Supplementary note: sequential side-chain substitutions in a minibinder against a putative ArsR family transcriptional regulator

The target was a putative ArsR family transcriptional regulator from Pseudomonadota; the sequence shown may be one domain of it.

Target sequence: MTVQLLGSIRQLFGEAGLDKLIDQRSVETRANYLAALKPMKGLKARLTKLAEIRSAEGYMAELQKDGRDWLLLENHCPICAAARTCQGFCRAELQLFAEIVGDEGVIVREEHVLAGARRCAYRITPAAK

Starting minibinder: GIVFSKAQKIHMVQSVYEFLLNMLQDAEKVFPEEMKDPKIAKTIRQLKRQNRKDEKREIAEVLAEN

The two are predicted to dock like this:
Amino acid sequence: MTVQLLGSIRQLFGEAGLDKLIDQRSVETRANYLAALKPMKGLKARLTKLAEIRSAEGYMAELQKDGRDWLLLENHCPICAAARTCQGFCRAELQLFAEIVGDEGVIVREEHVLAGARRCAYRITPAAK
Amino acid sequence: GIVFSKAQKIHMVQSVYEFLLNMLQDAEKVFPEEMKDPKIAKTIRQLKRQNRKDEKREIAEVLAEN
């Protein structure tokens, strides 16, 4: 049923229309996240709050330390559960997380559910002082 | 590996259907001219209703697990 709903959106508005919806959703998400993270000072505080927001949205996120790196683990993905593909949403997600990390580090996606991993995992390497 | 409680499973189901509802609501903002077409507006309303029905059904399935 969830896959069928996105198919109906494509039929009503086309692939270009679906792209516009992805962009609009990304704009709304960015605004909400940046507002919530504005009072958080430092990389650890921002990542901790981000994991809380993601869990409240159903991603069931955990933040772990791995040496000097942080691992943000998302144990569920509502988008992947709702869609056979989430490429546009996944790109928008990584872009937002990179903006949240900013100059305080480098973020990469190490594991991706669409590539066969059981969960999504992001590695954040703090910037050198 | 990870085992989720029934409460966590329900939260995950709710999150999927909230994502889909947000997409339908965004369509009203992004396509204001298309929404003037009564057939499109009716289809969006029907999708919202079906979305709620599917959510309730999936929550009931989680609650019915042994």

Structures and binding effects in this note were all computed, and none should be read as an experimental finding.

Affinity of the binder for the target following K29G and F31M, with the starting design as reference, was predicted to decrease sharply. In the starting design, Lys29, near the end of the binder's first helix, formed a salt bridge with target Glu28. Phe31, in the loop that follows, lay against target Phe13, Gly17, Lys20 and Leu21. The variant gave no reliably modelled complex, so its own contacts cannot be described. Glycine has no side chain with which to keep the salt bridge, and methionine lacks an aromatic ring; either loss may have contributed. The starting design remained the running best.

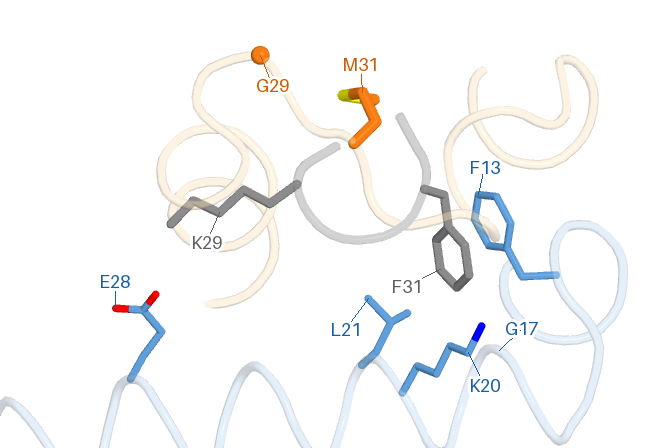
Close-up of K29G and F31M, with the variant laid onto the earlier design's pose, the old side chains in gray, the new ones in orange and target residues Phe13, Gly17, Lys20, Leu21 and Glu28 in blue. Dashes in these pictures mark polar contacts in a single prediction; the description keeps to bonds found in a majority of the models.

When L20K and D26N were put into the binder, predicted affinity for the target rose. Both positions lie on the first helix. Leu20 had touched target Thr2, Leu5 and Ala82; Lys20 kept Thr2 and Leu5, gave up Ala82, reached Met1 and added a hydrogen bond to Thr2. Asp26 had paired with target Arg25, whereas Asn26 gave up that salt bridge, stayed against Gln24 and hydrogen-bonded to Glu28. A neutral side chain probably sits more easily beside the acidic Glu28 than an aspartate does, though the two substitutions were not separated. This variant became the running best.

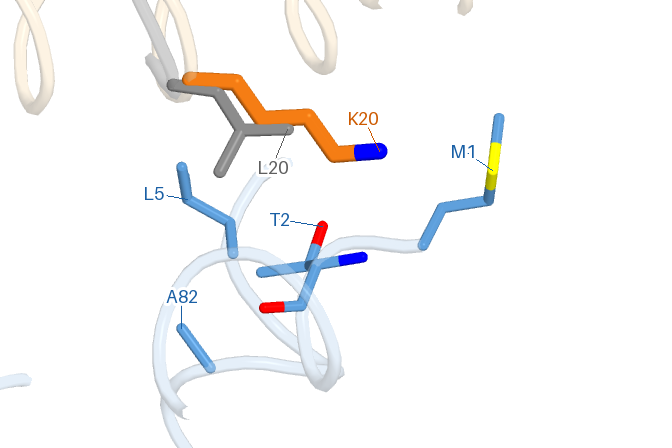
Close-up of L20K, with target residues Met1, Thr2, Leu5 and Ala82 drawn.

With M12Y, V16M and L24H introduced into the binder, binding to the target was predicted to weaken. All three residues are on the first helix. Met12 had rested on target Met60 and His76; Tyr12 lost Met60 but touched His76, Cys77 and Pro78, and its side chain hydrogen-bonded to the backbone of Cys77. Met16 stayed on target Pro78, as Val16 had, and His24 stayed on target Leu5, as Leu24 had. The contacts therefore explain little, although a polar histidine is presumably a poorer partner for Leu5 than leucine was. The running best was unchanged.

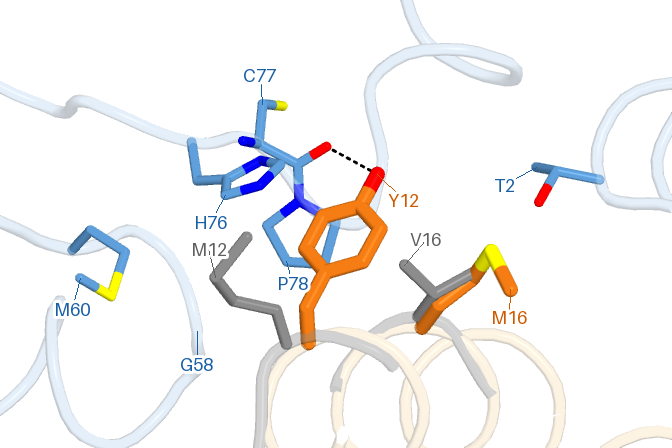
Close-up of M12Y and V16M, with target residues Thr2, Gly58, Met60, His76, Cys77 and Pro78 drawn.

Assuming the binder acquired F19R, K29I and L47G, the complex with the target was predicted to be far less stable. Phe19, on the first helix, had covered target Arg25, Ile79, Ala82 and Phe89. Arg19 made a salt bridge with target Glu57 but lost Ala82 and Phe89 and came close to Arg25. Ile29 could not keep the salt bridge to Glu28, and Gly47, on the third helix, no longer reached target Ser8. Placing a positive charge near Arg25 in exchange for an aromatic ring probably cost more than the new salt bridge returned. None of the three substitutions was carried forward.

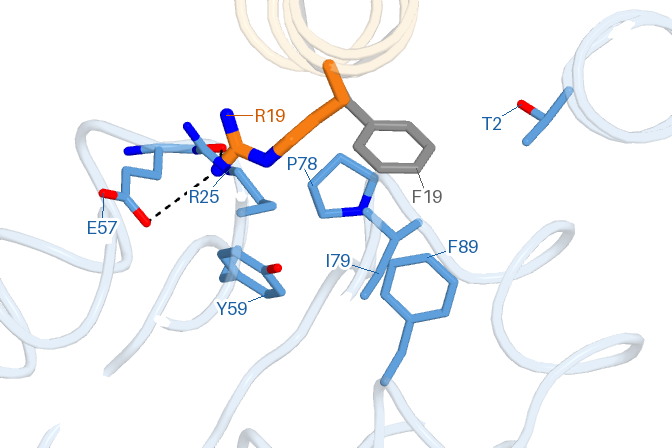
Close-up of F19R, with target residues Thr2, Arg25, Glu57, Tyr59, Pro78, Ile79 and Phe89 drawn.

Introducing I2P, Q8E, V16T and M23F gave a predicted improvement in binding. Pro2, in the N-terminal loop, still touched target Asn75, and Glu8, on the first helix, still touched target Met60. Thr16 stayed on target Pro78 and added a side-chain hydrogen bond to its backbone. The widest change was at position 23 of the first helix: Met23 had met target Ile9, Leu21 and Phe89, while Phe23 left Ile9 and reached Leu6, Leu18, Leu21, Ile22, Arg25 and Phe89. A large aromatic side chain plausibly suits this mostly greasy surface, but the four substitutions were tested only together. All four entered the running best.

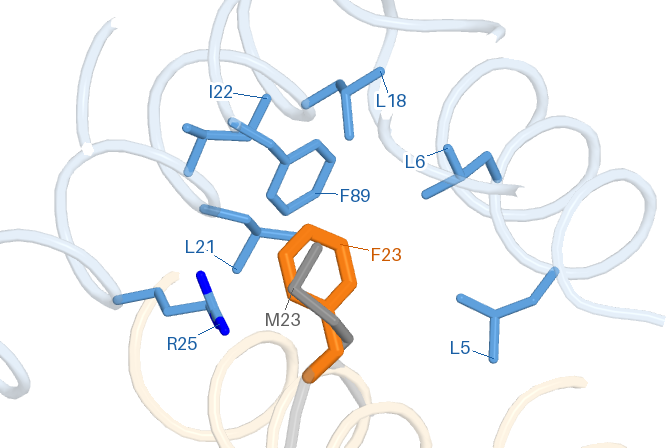
Close-up of M23F, with target residues Leu5, Leu6, Leu18, Leu21, Ile22, Arg25 and Phe89 drawn.

Affinity of the binder for the target following T43I and R57K, with the running best as reference, was predicted to be maintained. Both positions are on the third helix. Ile43 touched target Leu12, just as Thr43 had, and residue 57 had no lasting contact with the target as either arginine or lysine. Lys29 regained its salt bridge with target Glu28 in this model, without a visible benefit. The near-identical contacts fit the flat outcome, and the running best was kept as it was.

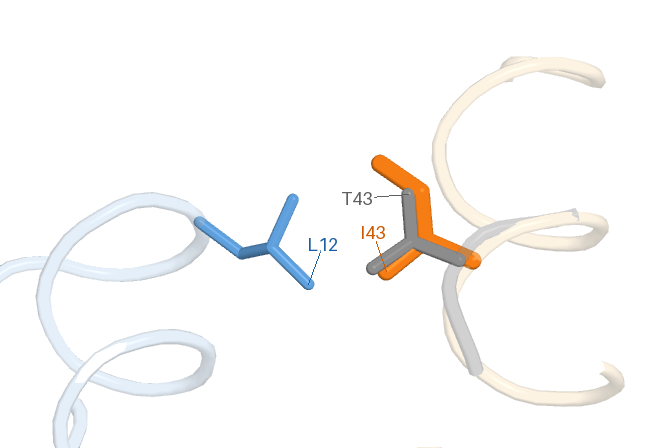
Close-up of T43I, with target residue Leu12 drawn.

When E8I and K20L were put into the binder, predicted affinity for the target fell. On the first helix, Ile8 stayed against target Met60, where Glu8 had been. Leu20 kept target Thr2 and Leu5 but lost Met1 and the hydrogen bond to Thr2. Elsewhere, the binder's Pro2 lost target Asn75 and its Phe23 lost Arg25, while its Asn22 gained hydrogen bonds to target Arg25 and Glu28. The missing hydrogen bond at position 20 is a likely contributor, since leucine's side chain cannot form one. The running best stood.

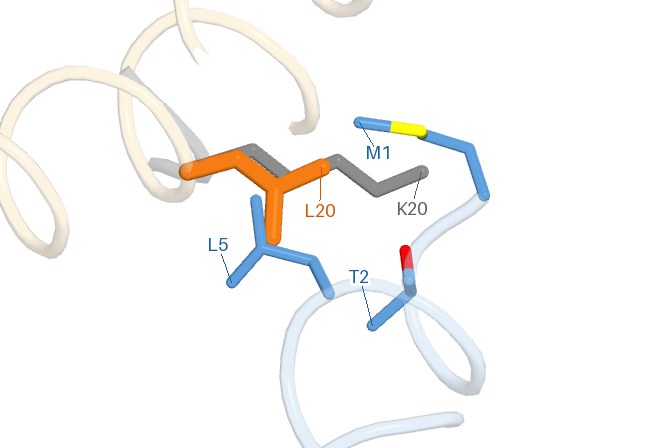
Close-up of K20L, with target residues Met1, Thr2 and Leu5 drawn.

With H11Y, M12H, T16H and F23I introduced into the binder, binding to the target was predicted to weaken greatly. All four lie on the first helix. Tyr11 kept a hydrogen bond to the backbone of target Ala56 but lost the one to Ser55. His12 hydrogen-bonded to target His76 yet let go of Met60. His16 kept its hydrogen bond to the backbone of Pro78 and added one to Thr2. Ile23 retained only Phe89 of the six target residues that Phe23 had touched. The smaller, non-aromatic isoleucine probably left much of that surface uncovered, though the other three changes may have mattered too. The running best did not change.

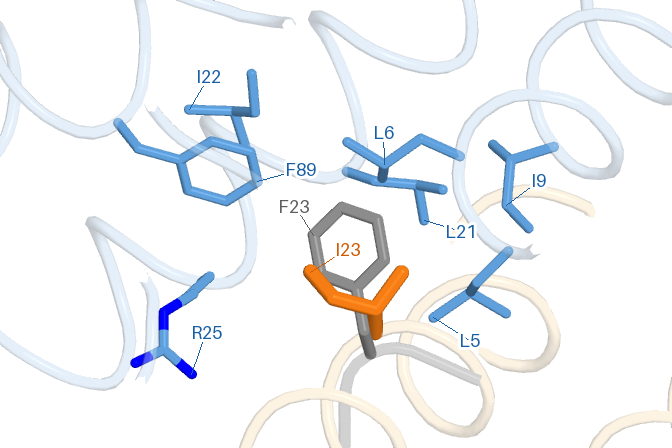
Close-up of F23I, with target residues Leu5, Leu6, Ile9, Leu21, Ile22, Arg25 and Phe89 drawn.

Assuming the binder acquired T16A, F23Y and F31I, the complex with the target was predicted to be far less stable. Thr16 and Phe23, on the first helix, had held target Pro78 and the greasy patch around Leu21 and Phe89; Phe31, in the loop, had covered Phe13, Gly17, Lys20 and Leu21. No dependable model of the bound variant emerged, so the fate of these contacts is unknown. One possible factor is tyrosine's hydroxyl, which would bring polarity to a largely nonpolar surface. The earlier residues were retained.

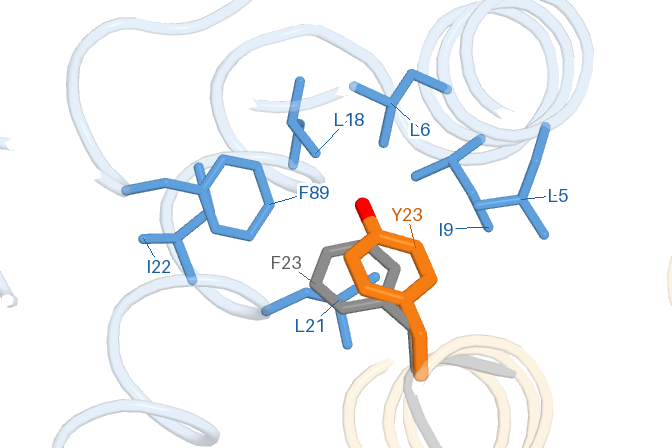
Close-up of F23Y, with the variant laid onto the earlier design's pose and target residues Leu5, Leu6, Ile9, Leu18, Leu21, Ile22 and Phe89 drawn.

Introducing F4L, S15I, A27S and F31Y gave a large predicted decline in binding. In the N-terminal loop, Leu4 kept target Met60 but lost Asn75. On the first helix, Ile15 touched target Glu57 and Pro78 but lost the side-chain hydrogen bond to the backbone of Glu57, while Ser27 kept Phe13 and Leu21. Tyr31 kept all of Phe31's contacts and even added a hydrogen bond to the backbone of target Gly17. The loss at position 15 may have hurt, because isoleucine has no polar group to replace serine's. The running best was left intact.

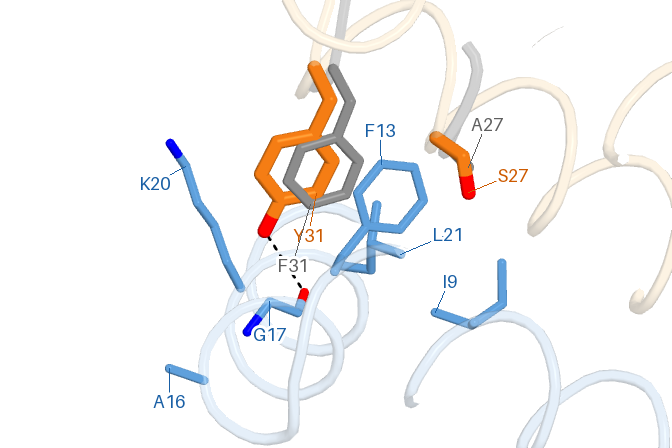
Close-up of A27S and F31Y, with target residues Ile9, Phe13, Ala16, Gly17, Lys20 and Leu21 drawn.

Affinity of the binder for the target following T16L, F19L, K20V and A27Y, with the running best as reference, was predicted to decrease sharply. These are all first-helix positions. Leu16 moved from target Pro78 to Met1 and Thr2, losing its hydrogen bond. Leu19 kept Arg25 and Ile79 but lost Ala82 and Phe89. Val20 touched Leu5 and Leu6 without the hydrogen bond to Thr2, and Tyr27 kept Phe13 but lost Leu21. Two polar side chains and one aromatic ring were given up at once, which probably explains part of the drop. Nothing was carried forward.

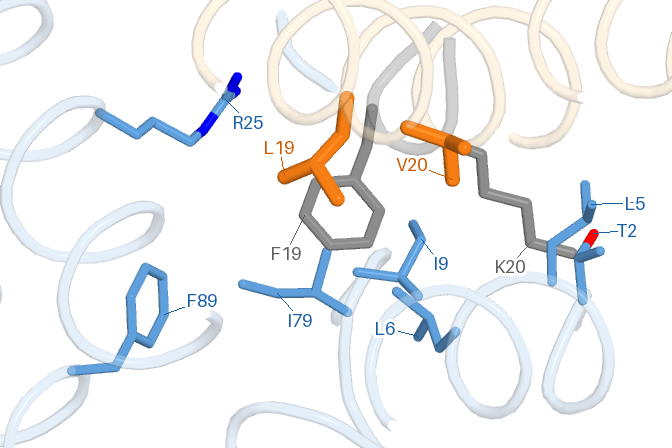
Close-up of F19L and K20V, with target residues Thr2, Leu5, Leu6, Ile9, Arg25, Ile79 and Phe89 drawn.

When F4T, E8Q, F19L and D54N were put into the binder, predicted affinity for the target fell steeply. Thr4, in the N-terminal loop, lost both target Met60 and Asn75, and Gln8 had only a marginal contact with Met60. Leu19 gave up Arg25, Ile79, Ala82 and Phe89 and touched only Pro78. Asn54, on the third helix, lost target Met1. Lys29 gained its salt bridge with target Glu28, which did not offset the rest. Losing two aromatic rings, at positions 4 and 19, is the likeliest cause. The running best carried on.

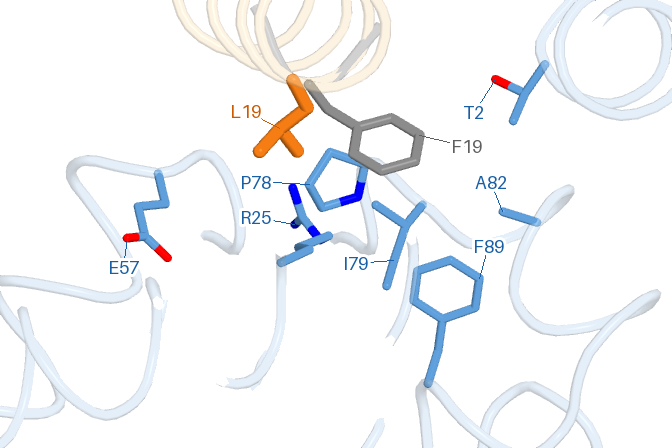
Close-up of F19L, with target residues Thr2, Arg25, Glu57, Pro78, Ile79, Ala82 and Phe89 drawn.

With F4H, E8N, F31L and L47V introduced into the binder, binding to the target was predicted to weaken. His4 lost target Met60 and Asn75, and Asn8 kept only a trace of contact with Met60. Leu31 held target Phe13, Gly17 and Leu21 but not Lys20, and Val47, on the third helix, made a fainter contact with Ser8 than Leu47 had. Met35 and Ile44 of the binder newly touched Phe13. Smaller side chains at 31 and 47 presumably covered less of the target. The running best was again retained.

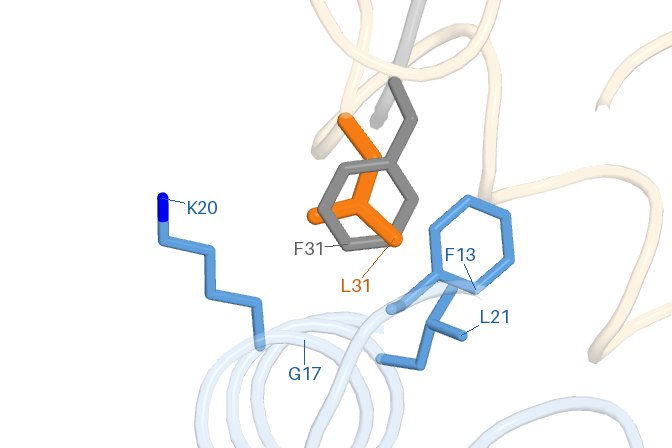
Close-up of F31L, with target residues Phe13, Gly17, Lys20 and Leu21 drawn.

Assuming the binder acquired L21F, A27V and K48Y, the complex with the target was predicted to be more stable. Phe21, on the first helix, and Tyr48, on the third, had no lasting contact with the target, and neither had the residues they replaced. Val27, on the first helix, met target Phe13 and Leu21, as Ala27 had. Elsewhere, Ser15 gained a hydrogen bond to the backbone of target Gly58, Lys29 its salt bridge with Glu28, and Leu47 a contact with Leu5. Valine's extra bulk may have filled the space beside Phe13 and Leu21 better, but the contacts do not settle which substitution helped. All three joined the running best.

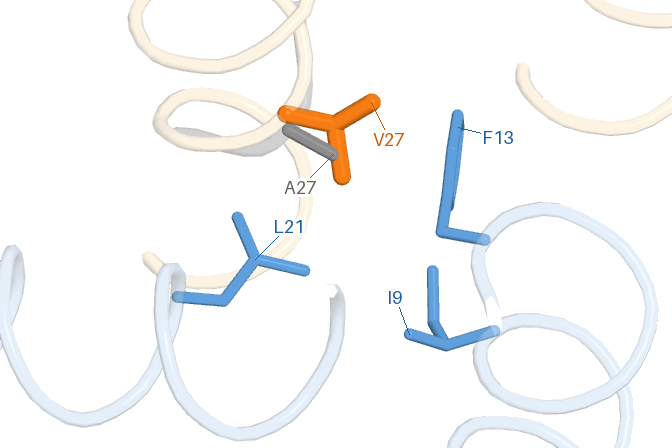
Close-up of A27V, with target residues Ile9, Phe13 and Leu21 drawn.

Introducing K20L, E34I and L47S gave a predicted decline in binding. Leu20 kept target Thr2 but lost Leu5 and the hydrogen bond. Ile34, on the binder's short second helix, had only a slight contact with target Phe13, which Glu34 had touched more firmly. Ser47, on the third helix, left target Leu5 and Ser8 for Met1. Phe23 also shifted, gaining Thr2 and Leu5 but losing Leu18 and Ile22. Serine is small and polar, so it was probably a weak substitute for leucine beside Leu5. The running best was not altered.

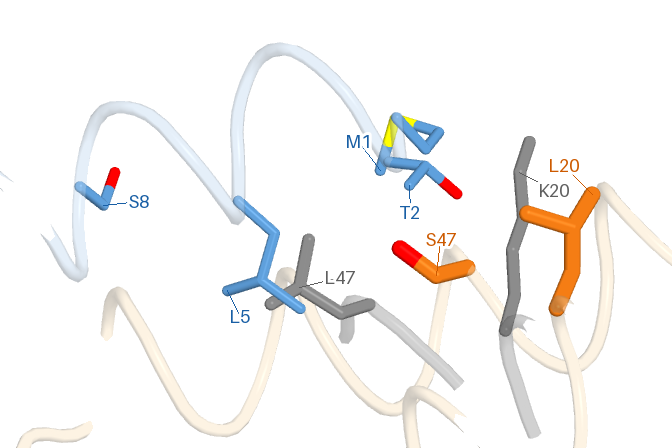
Close-up of K20L and L47S, with target residues Met1, Thr2, Leu5 and Ser8 drawn.

Affinity of the binder for the target following T16V and N26D, with the running best as reference, was predicted to decrease. Val16 still touched target Pro78 but lost the hydrogen bond to its backbone. Asp26 formed a salt bridge with target Arg25, lost Gln24 and the hydrogen bond to Glu28, and was left with its negative charge close to that glutamate. Repulsion there may have cancelled the value of the salt bridge, although the change at position 16 could also have contributed. Neither substitution was adopted.

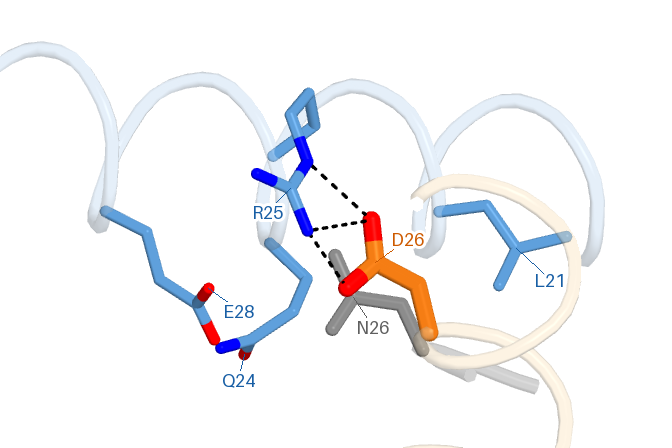
Close-up of N26D, with target residues Leu21, Gln24, Arg25 and Glu28 drawn.

The overall best was therefore the variant that had gained L21F, A27V and K48Y on top of the earlier accepted substitutions. It was predicted to bind far better than the starting design.

Final minibinder: GPVFSKAEKIHMVQSTYEFKFNFLQNVEKVFPEEMKDPKIAKTIRQLYRQNRKDEKREIAEVLAEN

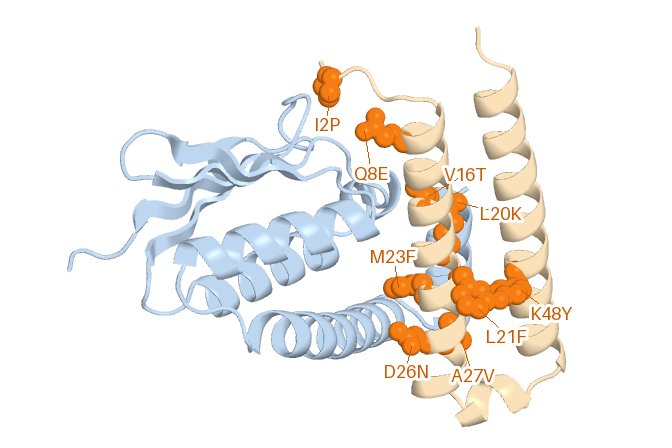
The whole final complex, with the target in pale blue, the binder in pale orange and the side chains that differ from the starting design shown as orange spheres.

Every variant combined at least two substitutions, so what follows is what the predictions favored, not a proven rule for any single position. The binder's first helix and the loop after it carried most of the modelled interface. Phenylalanine was favored at 19, 23 and 31, facing the target's greasy surface around Phe13, Leu21, Ile79 and Phe89. Every replacement tried for those phenylalanines, whether aliphatic, charged or tyrosine, came in a variant predicted to be worse. Phe4 followed the same pattern beside Met60 and Asn75.

Polar side chains were favored at particular points among these. Lys20 suited Thr2 and Leu5, and variants returning it to leucine or changing it to valine fell. Thr16 held the backbone of Pro78, and none of its replacements appeared in a successful variant. Ser15 and His11 bonded to the backbone around Ser55 to Gly58, and were each changed only once, in losing combinations. Asn26 was favored over aspartate near Glu28, and Lys29 complemented that same glutamate.

Medium-sized nonpolar residues were favored at 27, beside Phe13 and Leu21, and at 47, beside Leu5 and Ser8. Position 43 tolerated either threonine or isoleucine. For this target, the predictions advise against trimming the aromatic residues, placing positive charge beside Arg25 or negative charge beside Glu28, and replacing side chains that hydrogen-bond to the target with purely greasy ones. They also caution that a new hydrogen bond or salt bridge did not reliably make up for lost nonpolar contact.